# Tuning a minibinder against an Enterobacter Tsi6 domain-containing protein

The surface this binder covers consists of a loop with both polar and hydrophobic side chains, the helix ends flanking it, and a nearby helical stretch bearing a glutamate. It belongs to a Tsi6 domain-containing protein from Enterobacter, which the 78-residue minibinder meets mainly with its second and third helices.

Target sequence: MRKENYTALDYINDAIDAINHRLEQNPIFSLYVMAKNQLDYIKSILVGIEKDKGKLHTLNLGVLASKEFHTTDAELAQHLSNANYIASQMLQGLKIILPHEQDLEYLKRQRRYRK

Starting binder: VKFEISDEDMALMAEYLPDEMVKSVAYVREQAAKGKATEESIRTMLKLAIHYLERAYKESGNEELRELKEKLERQLAQ

Co-folded model of the target and the binder:
């Protein structure tokens, strides 16, 4: 499993796979359905089908991860947290710093401020 | 893991928990009765039900909710 080749779409697809697995077991749980719809929206923007980014500010994947799933389904919570981080950067219109790149970016800053 | 939620337990949850959560518990309960629920789905539903029961207990103070939460915690521990 080599994360240095992961793209934003790879993280979103992993989250969709995780939520689909849960939906196979419980297709009517509203939080799973809600998460799935939001992930599909993010994916549609990433692949160029959806041009309207205006709904990105309405997403609540971070709240779902931290308030609902953190203690009940840590694997899903991590997927949703990663997706939320990507979506928040898409909303800002900046270069997306991927979850696995955060430590590298921190280390680069540390080197620049050290002797 | 056991999944033993009585009709009385369901009625208590229906009074205090969001409708969508109660429907989700009822769905998994029915699938388990049919032998169609996986252990993973049962454990996940128990964790979610416990989470919502704790929240409802903190908001209402109703000890029946704490007792049901503890019943489900014992099932999850098996």
């Amino acid at each position: 499993m080599r994360k240095e080749n992961y793209t934003a779409l790879d993280y979103i697809n992993d989250a969709i796979d995780a939520i689909n697995h849960r939906l196979e077991q419980n297709p009517i749980f509203s939080l799973y359905v809600m998460a799935k719809n939001q992930l599909d929206y993010i994916k549609s923007i990433l692949v160029g089908i959806e041009k309207d980014k205006g709904k990105l500010h309405t997403l609540n994947l971070g709240v779902l991860a931290s308030k609902e799933f953190h203690t009940t389904d840590a694997e899903l919570a991590q997927h949703l947290s990663n997706a939320n981080y990507i979506a928040s950067q898409m909303l800002q219109g900046l270069k997306i710093i991927l979850p696995h790149e955060q430590d590298l970016e921190y280390l680069k800053r540390q080197r620049r401020y050290r002797k | 893991v056991k999944f033993e939620i009585s009709d009385e337990d369901m009625a208590l949850m229906a009074e205090y928990l969001p409708d969508e959560m109660v429907k989700s518990v009822a769905y998994v309960r029915e699938q388990a009765a049919k032998g169609k629920a996986t252990e993973e789905s049962i454990r996940t539903m128990l964790k979610l039900a416990i989470h919502y029961l704790e929240r409802a207990y903190k908001e209402s103070g109703n000890e029946e909710l704490r007792e049901l939460k503890e019943k489900l915690e014992r099932q999850l521990a098996q």

Every structure and every change in binding described here comes from computation, not experiment. Each mutant is built on the best design so far and compared with it. Substitutions are always in the binder, while residues with three-letter names are the target's unless marked otherwise.

## Mutant 1

Histidine 51, in helix 3, hydrogen-bonds to the target's Glu68 and Lys67 backbone and rests on Thr72. What comes of changing histidine 51 to arginine?

Prediction: Essentially no change, so the starting design stays. Arginine keeps only the backbone bond. Elsewhere the binder gains contacts with Gln25 and loses others with His21 and Phe69, so the shifts may offset one another.

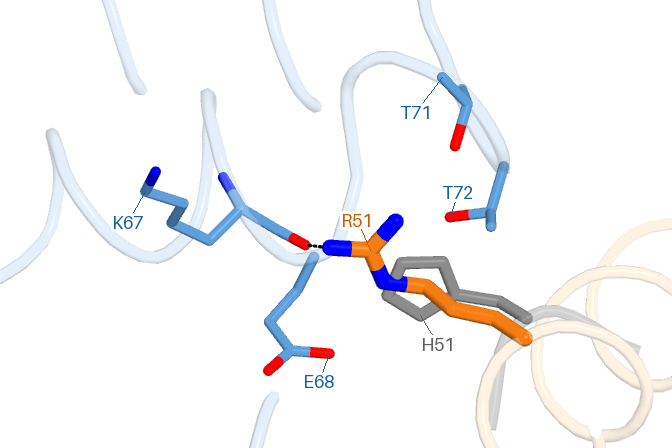
Histidine 51 to arginine, with the old side chain gray, the new one orange, and target Lys67, Glu68, Thr71 and Thr72 blue. Each close-up shows one of several predicted models, with close polar atoms joined by dashes; the text follows the consensus of the predictions, so the two can differ.

## Mutant 2

Tyrosine 52, in helix 3, hydrogen-bonds to Glu68. How does tyrosine 52 to isoleucine fare?

Prediction: It underperforms in silico. Isoleucine only grazes Glu68 and has no hydroxyl to offer it, which probably explains the loss.

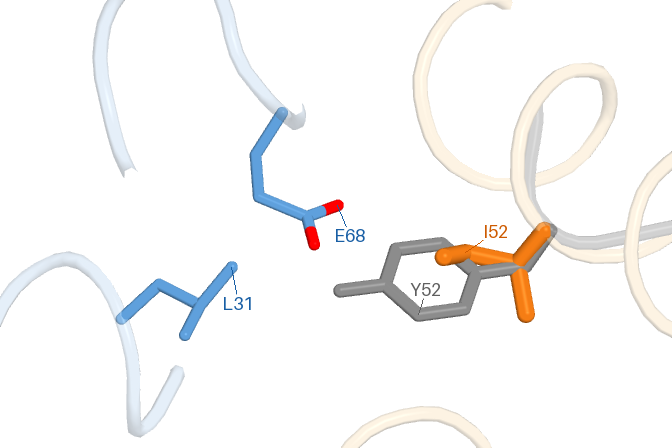
Tyrosine 52 to isoleucine, with target Leu31 and Glu68.

## Mutant 3

Glutamate 20, in helix 2, lies against Ser30, while leucine 48, in helix 3, nestles among Phe29, Phe69 and Thr72. What if glutamate 20 to tyrosine is paired with leucine 48 to glutamine?

Prediction: The pair brings a predicted loss. The binder cannot be placed reliably on the target, and neither substitution can be singled out as the cause.

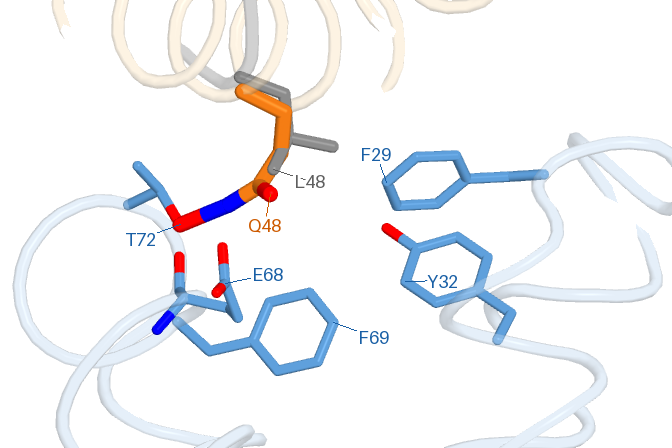
Leucine 48 to glutamine, with target Phe29, Tyr32, Phe69 and Thr72.

## Mutant 4

Serine 24, in helix 2, hydrogen-bonds to Asn26 and touches Phe29. What does serine 24 to glutamate do?

Prediction: A large predicted loss follows, with no dependable bound arrangement. A longer, charged side chain may fit poorly so close to the target's loop.

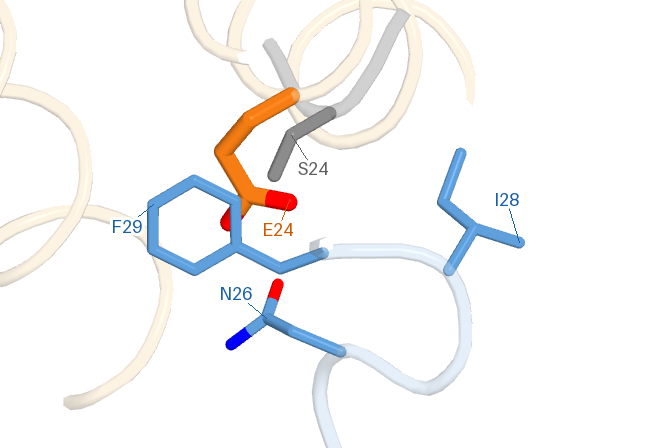
Serine 24 to glutamate, with target Asn26, Ile28 and Phe29.

## Mutant 5

Methionine 45, in helix 3, only brushes Asn26. What is the effect of methionine 45 to asparagine?

Prediction: This mutant outperforms the starting design in silico, and the substitution is carried forward. Asparagine also hardly reaches Asn26, so the contacts do not explain the gain.

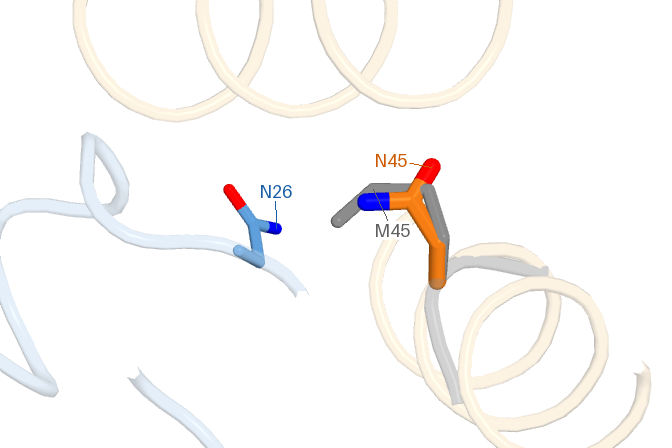
Methionine 45 to asparagine, with target Asn26.

## Mutant 6

In helix 2, glutamate 20 meets Ser30 and tyrosine 27 lies across Asn26, Pro27 and Ile28. What happens with glutamate 20 to histidine plus tyrosine 27 to glycine?

Prediction: The predicted loss is large, and the binder's placement becomes uncertain. Glycine removes the ring covering the loop and tends to destabilize helices, a plausible cause, though histidine may contribute.

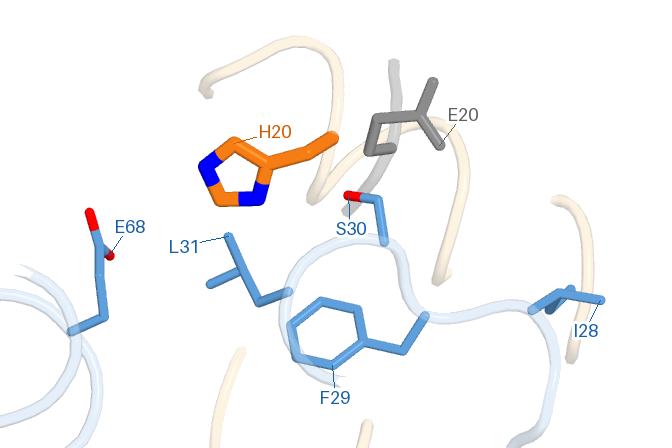
Glutamate 20 to histidine, with target Ile28, Phe29, Ser30 and Leu31.

## Mutant 7

Phenylalanine 3, in a binder loop, has no lasting target contact, and valine 28, in helix 2, just skims Asn26. How do phenylalanine 3 to leucine and valine 28 to isoleucine fare together?

Prediction: They give a predicted gain, and both are kept. Leucine likewise finds no consistent partner, while the larger isoleucine settles against Asn26. That closer fit may help, but the substitutions are not tested separately.

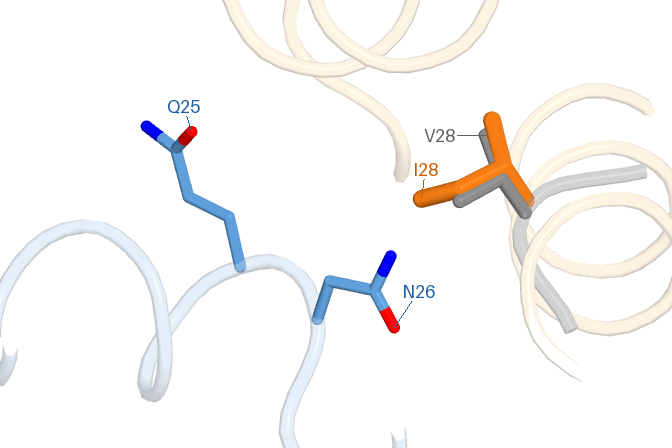
Valine 28 to isoleucine, with target Gln25 and Asn26.

## Mutant 8

Lysine 47, in helix 3, leans on Thr72. What follows from lysine 47 to glycine?

Prediction: The mutant underperforms badly in silico. Glycine scarcely reaches Thr72, and both the lost packing and a more flexible helix could be responsible.

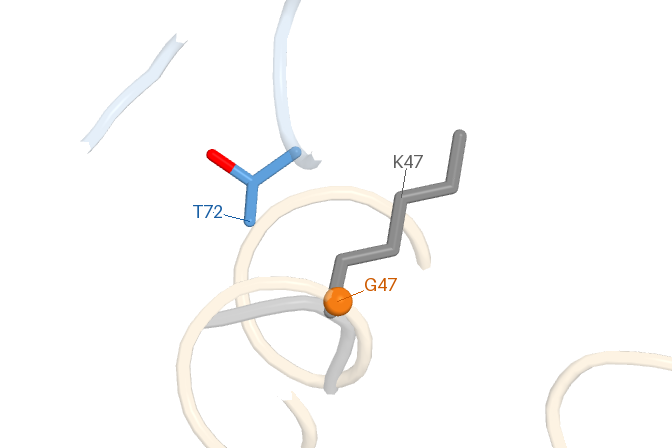
Lysine 47 to glycine, with target Thr72.

## Mutant 9

Leucine 48 sits in the patch formed by Phe29, Phe69 and Thr72. What does leucine 48 to phenylalanine bring?

Prediction: A predicted loss, although the ring keeps those partners and also reaches Leu31 and Glu68. The contacts alone do not explain this; perhaps a bulky, rigid ring is awkward here.

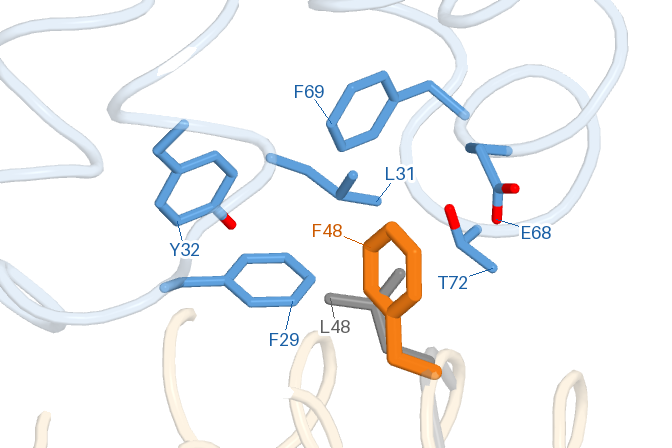
Leucine 48 to phenylalanine, with target Phe29, Leu31, Glu68, Phe69 and Thr72.

## Mutant 10

With leucine still against Phe29, Phe69 and Thr72, what does leucine 48 to glutamine do alone?

Prediction: It comes out about level and is not kept. Glutamine retains Phe29 and Thr72, gives up Phe69 and hydrogen-bonds to Tyr32, while binder Thr38 gains a bond to Gln25. The polar contacts may repay the lost packing.

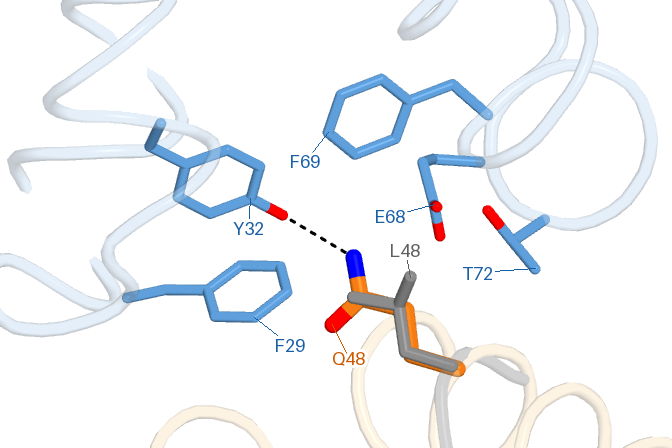
Leucine 48 to glutamine, with target Phe29, Tyr32, Phe69 and Thr72.

## Mutant 11

The binder's isoleucine 28 rests against Asn26. How does isoleucine 28 to histidine compare?

Prediction: It falls far behind the best design so far in silico. Histidine makes only glancing contact with Gln25 and Asn26. New hydrogen bonds from other binder residues do not compensate, suggesting that snug aliphatic packing matters here.

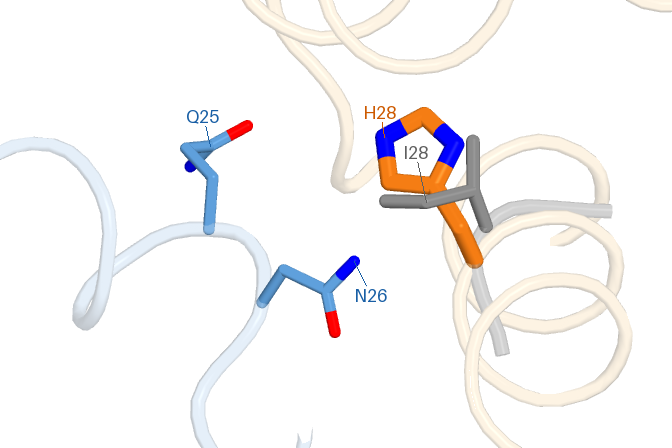
Isoleucine 28 to histidine, with target Gln25 and Asn26.

## Mutant 12

Glutamate 20 now only grazes Phe29 and Ser30, while tyrosine 27 still covers Asn26, Pro27 and Ile28. What about glutamate 20 to aspartate with tyrosine 27 to glutamate?

Prediction: There is a large predicted loss and no trustworthy model of the complex. As in mutant 6, removing the ring from the loop is a likely cause, but position 20 changes in both.

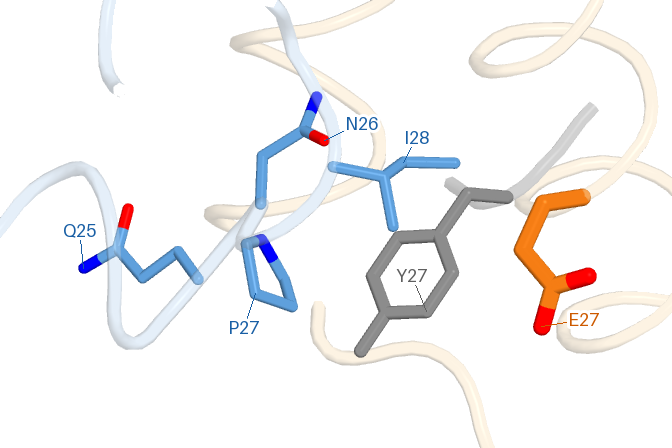
Tyrosine 27 to glutamate, with target Gln25, Asn26, Pro27 and Ile28.

## Mutant 13

Starting from the same light contact with Phe29 and Ser30, what does glutamate 20 to tyrosine do alone?

Prediction: The predicted gain is large, and tyrosine is carried forward. Its ring spreads over Phe29, Ser30 and Leu31, probably burying hydrophobic surface that glutamate suits poorly. Binder Ser41 and the backbone of binder Thr38 also gain hydrogen bonds to Gln25. Mutant 3 includes this substitution yet underperforms, so its effect appears to depend on the surrounding sequence.

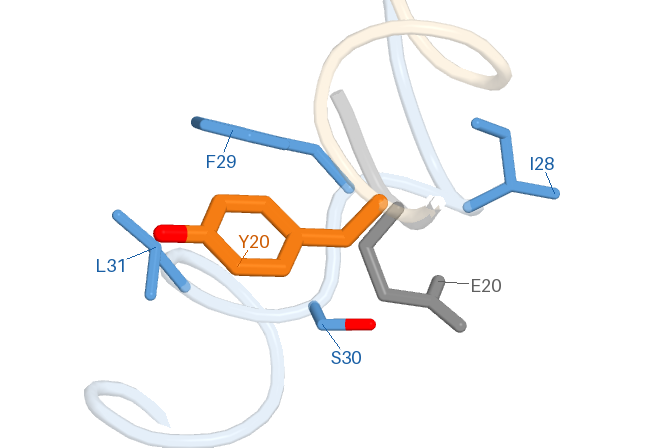
Glutamate 20 to tyrosine, with target Ile28, Phe29, Ser30 and Leu31.

## Mutant 14

Tyrosine 20 covers Phe29, Ser30 and Leu31, and arginine 55, in helix 3, forms a salt bridge with Glu68 and a hydrogen bond to the Lys67 backbone. What results from tyrosine 20 to isoleucine with arginine 55 to valine?

Prediction: In silico, the pair underperforms by a wide margin. Isoleucine keeps Phe29 and Leu31 but loses Ser30, valine holds no stable contact, and binder Met21 leaves Phe29. Reduced packing, the missing charge pair or both may be responsible.

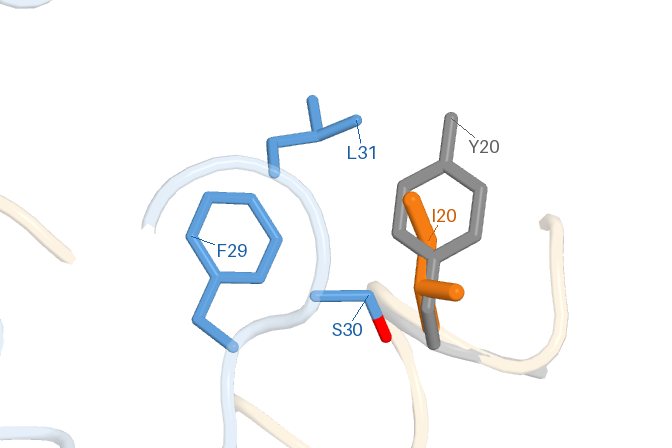
Tyrosine 20 to isoleucine, with target Phe29, Ser30 and Leu31.

## Mutant 15

Histidine 51 still bonds to Glu68 and the Lys67 backbone and touches Thr72. What does histidine 51 to alanine change?

Prediction: It causes a large predicted loss. Alanine keeps only Thr72, and binder Tyr27 and binder Ile28 slip off Asn26. A methyl group cannot hydrogen-bond, so the binder may have lost an anchor that sets its position.

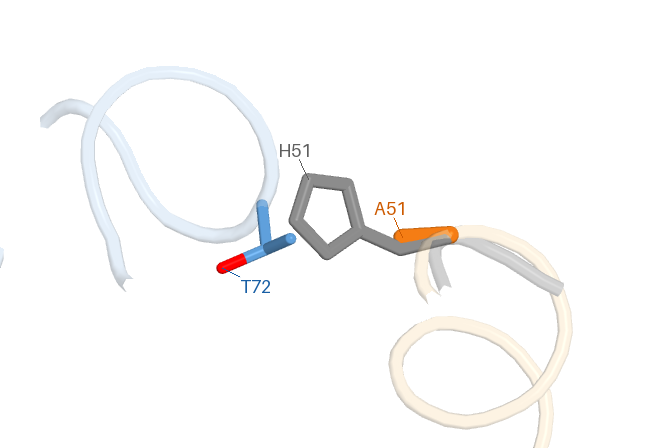
Histidine 51 to alanine beside target Thr72, with the old binder laid onto the new pose.

## Mutant 16

Serine 24 still bonds to Asn26 and touches Phe29. How does serine 24 to aspartate fare?

Prediction: It underperforms in silico despite keeping both contacts. Binder Thr38 and binder Ser41 lose contacts with Gln25, while new bonds form elsewhere. Together with mutant 4, this suggests that extra size or negative charge is unwelcome here.

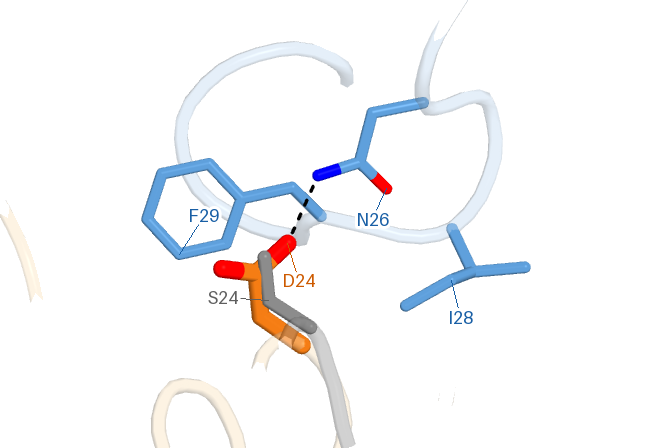
Serine 24 to aspartate, with target Asn26, Ile28 and Phe29.

## Mutant 17

Serine 24 bonds to Asn26 beside Phe29, and tyrosine 52 bonds to Glu68. What if serine 24 to valine joins tyrosine 52 to glutamate?

Prediction: A large predicted loss results. Valine touches Ile28 and Phe29 but forfeits the Asn26 bond, and the new glutamate puts negative charge near Glu68. Lost hydrogen bonds and repulsion are both plausible causes, with their shares unknown.

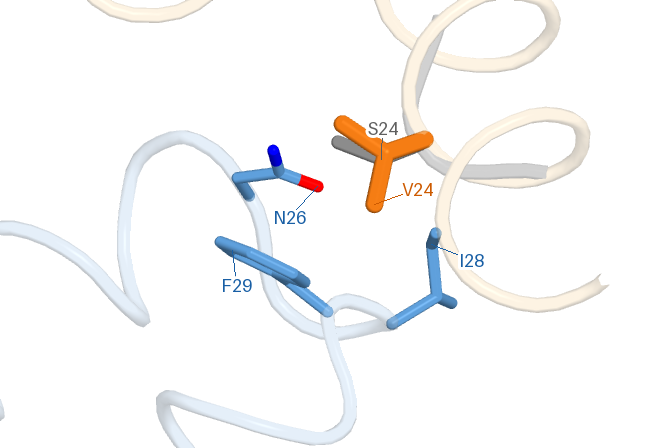
Serine 24 to valine, with target Asn26, Ile28 and Phe29.

## Mutant 18

Given histidine's bonds to Glu68 and the Lys67 backbone and its contact with Thr72, what does histidine 51 to glutamate do?

Prediction: The mutant underperforms heavily in silico. Glutamate keeps Thr72 and bonds to Thr71 but loses the original hydrogen bonds, and its charge may sit badly near Glu68. Of the replacements tried here, only arginine keeps the Lys67 backbone bond and only arginine holds level, suggesting that this bond matters.

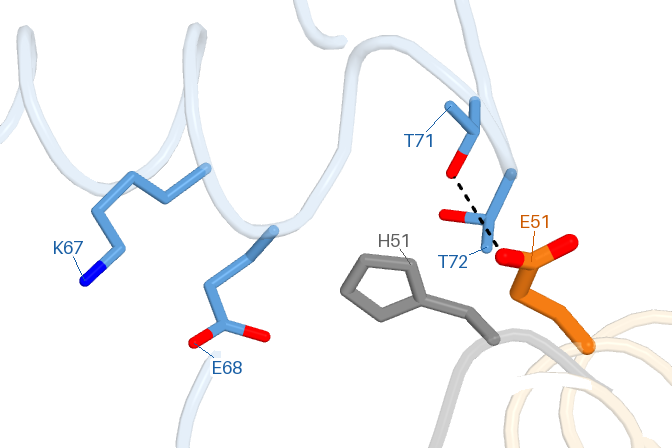
Histidine 51 to glutamate, with target Lys67, Glu68, Thr71 and Thr72.

## Which design comes out best?

Mutant 13 is the overall best, far outperforming the start in silico, with a confidently predicted interface. It carries phenylalanine 3 to leucine, glutamate 20 to tyrosine, valine 28 to isoleucine and methionine 45 to asparagine.

Final binder: VKLEISDEDMALMAEYLPDYMVKSVAYIREQAAKGKATEESIRTNLKLAIHYLERAYKESGNEELRELKEKLERQLAQ

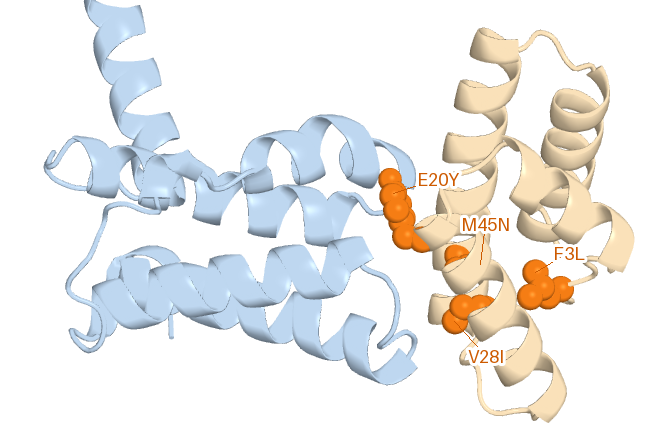
The final complex, with the target pale blue, the binder pale orange, and side chains that differ from the start as orange spheres.

## What does this target want from a binder?

Along binder helix 2, the predictions favor close, uncharged coverage of the target's loop and the helix after it. That means tyrosine at 20 over Phe29, Ser30 and Leu31, a small, neutral hydrogen-bonding residue at 24, isoleucine at 28 against Asn26, and probably an aromatic ring at 27.

Along helix 3, they favor hydrogen-bond donors facing Glu68 and the Lys67 backbone: histidine or arginine at 51, tyrosine at 52 and probably arginine at 55. Lysine suits 47, leucine or glutamine suits 48, and asparagine is preferred to methionine at 45 for reasons the contacts leave open.

The predictions disfavor acidic residues at 24, 51 and probably 52, along with alanine at 51, isoleucine at 52, histidine at 28 and glycine in place of contacting helix residues. They also disfavor phenylalanine at 48, even though it touches more of the target.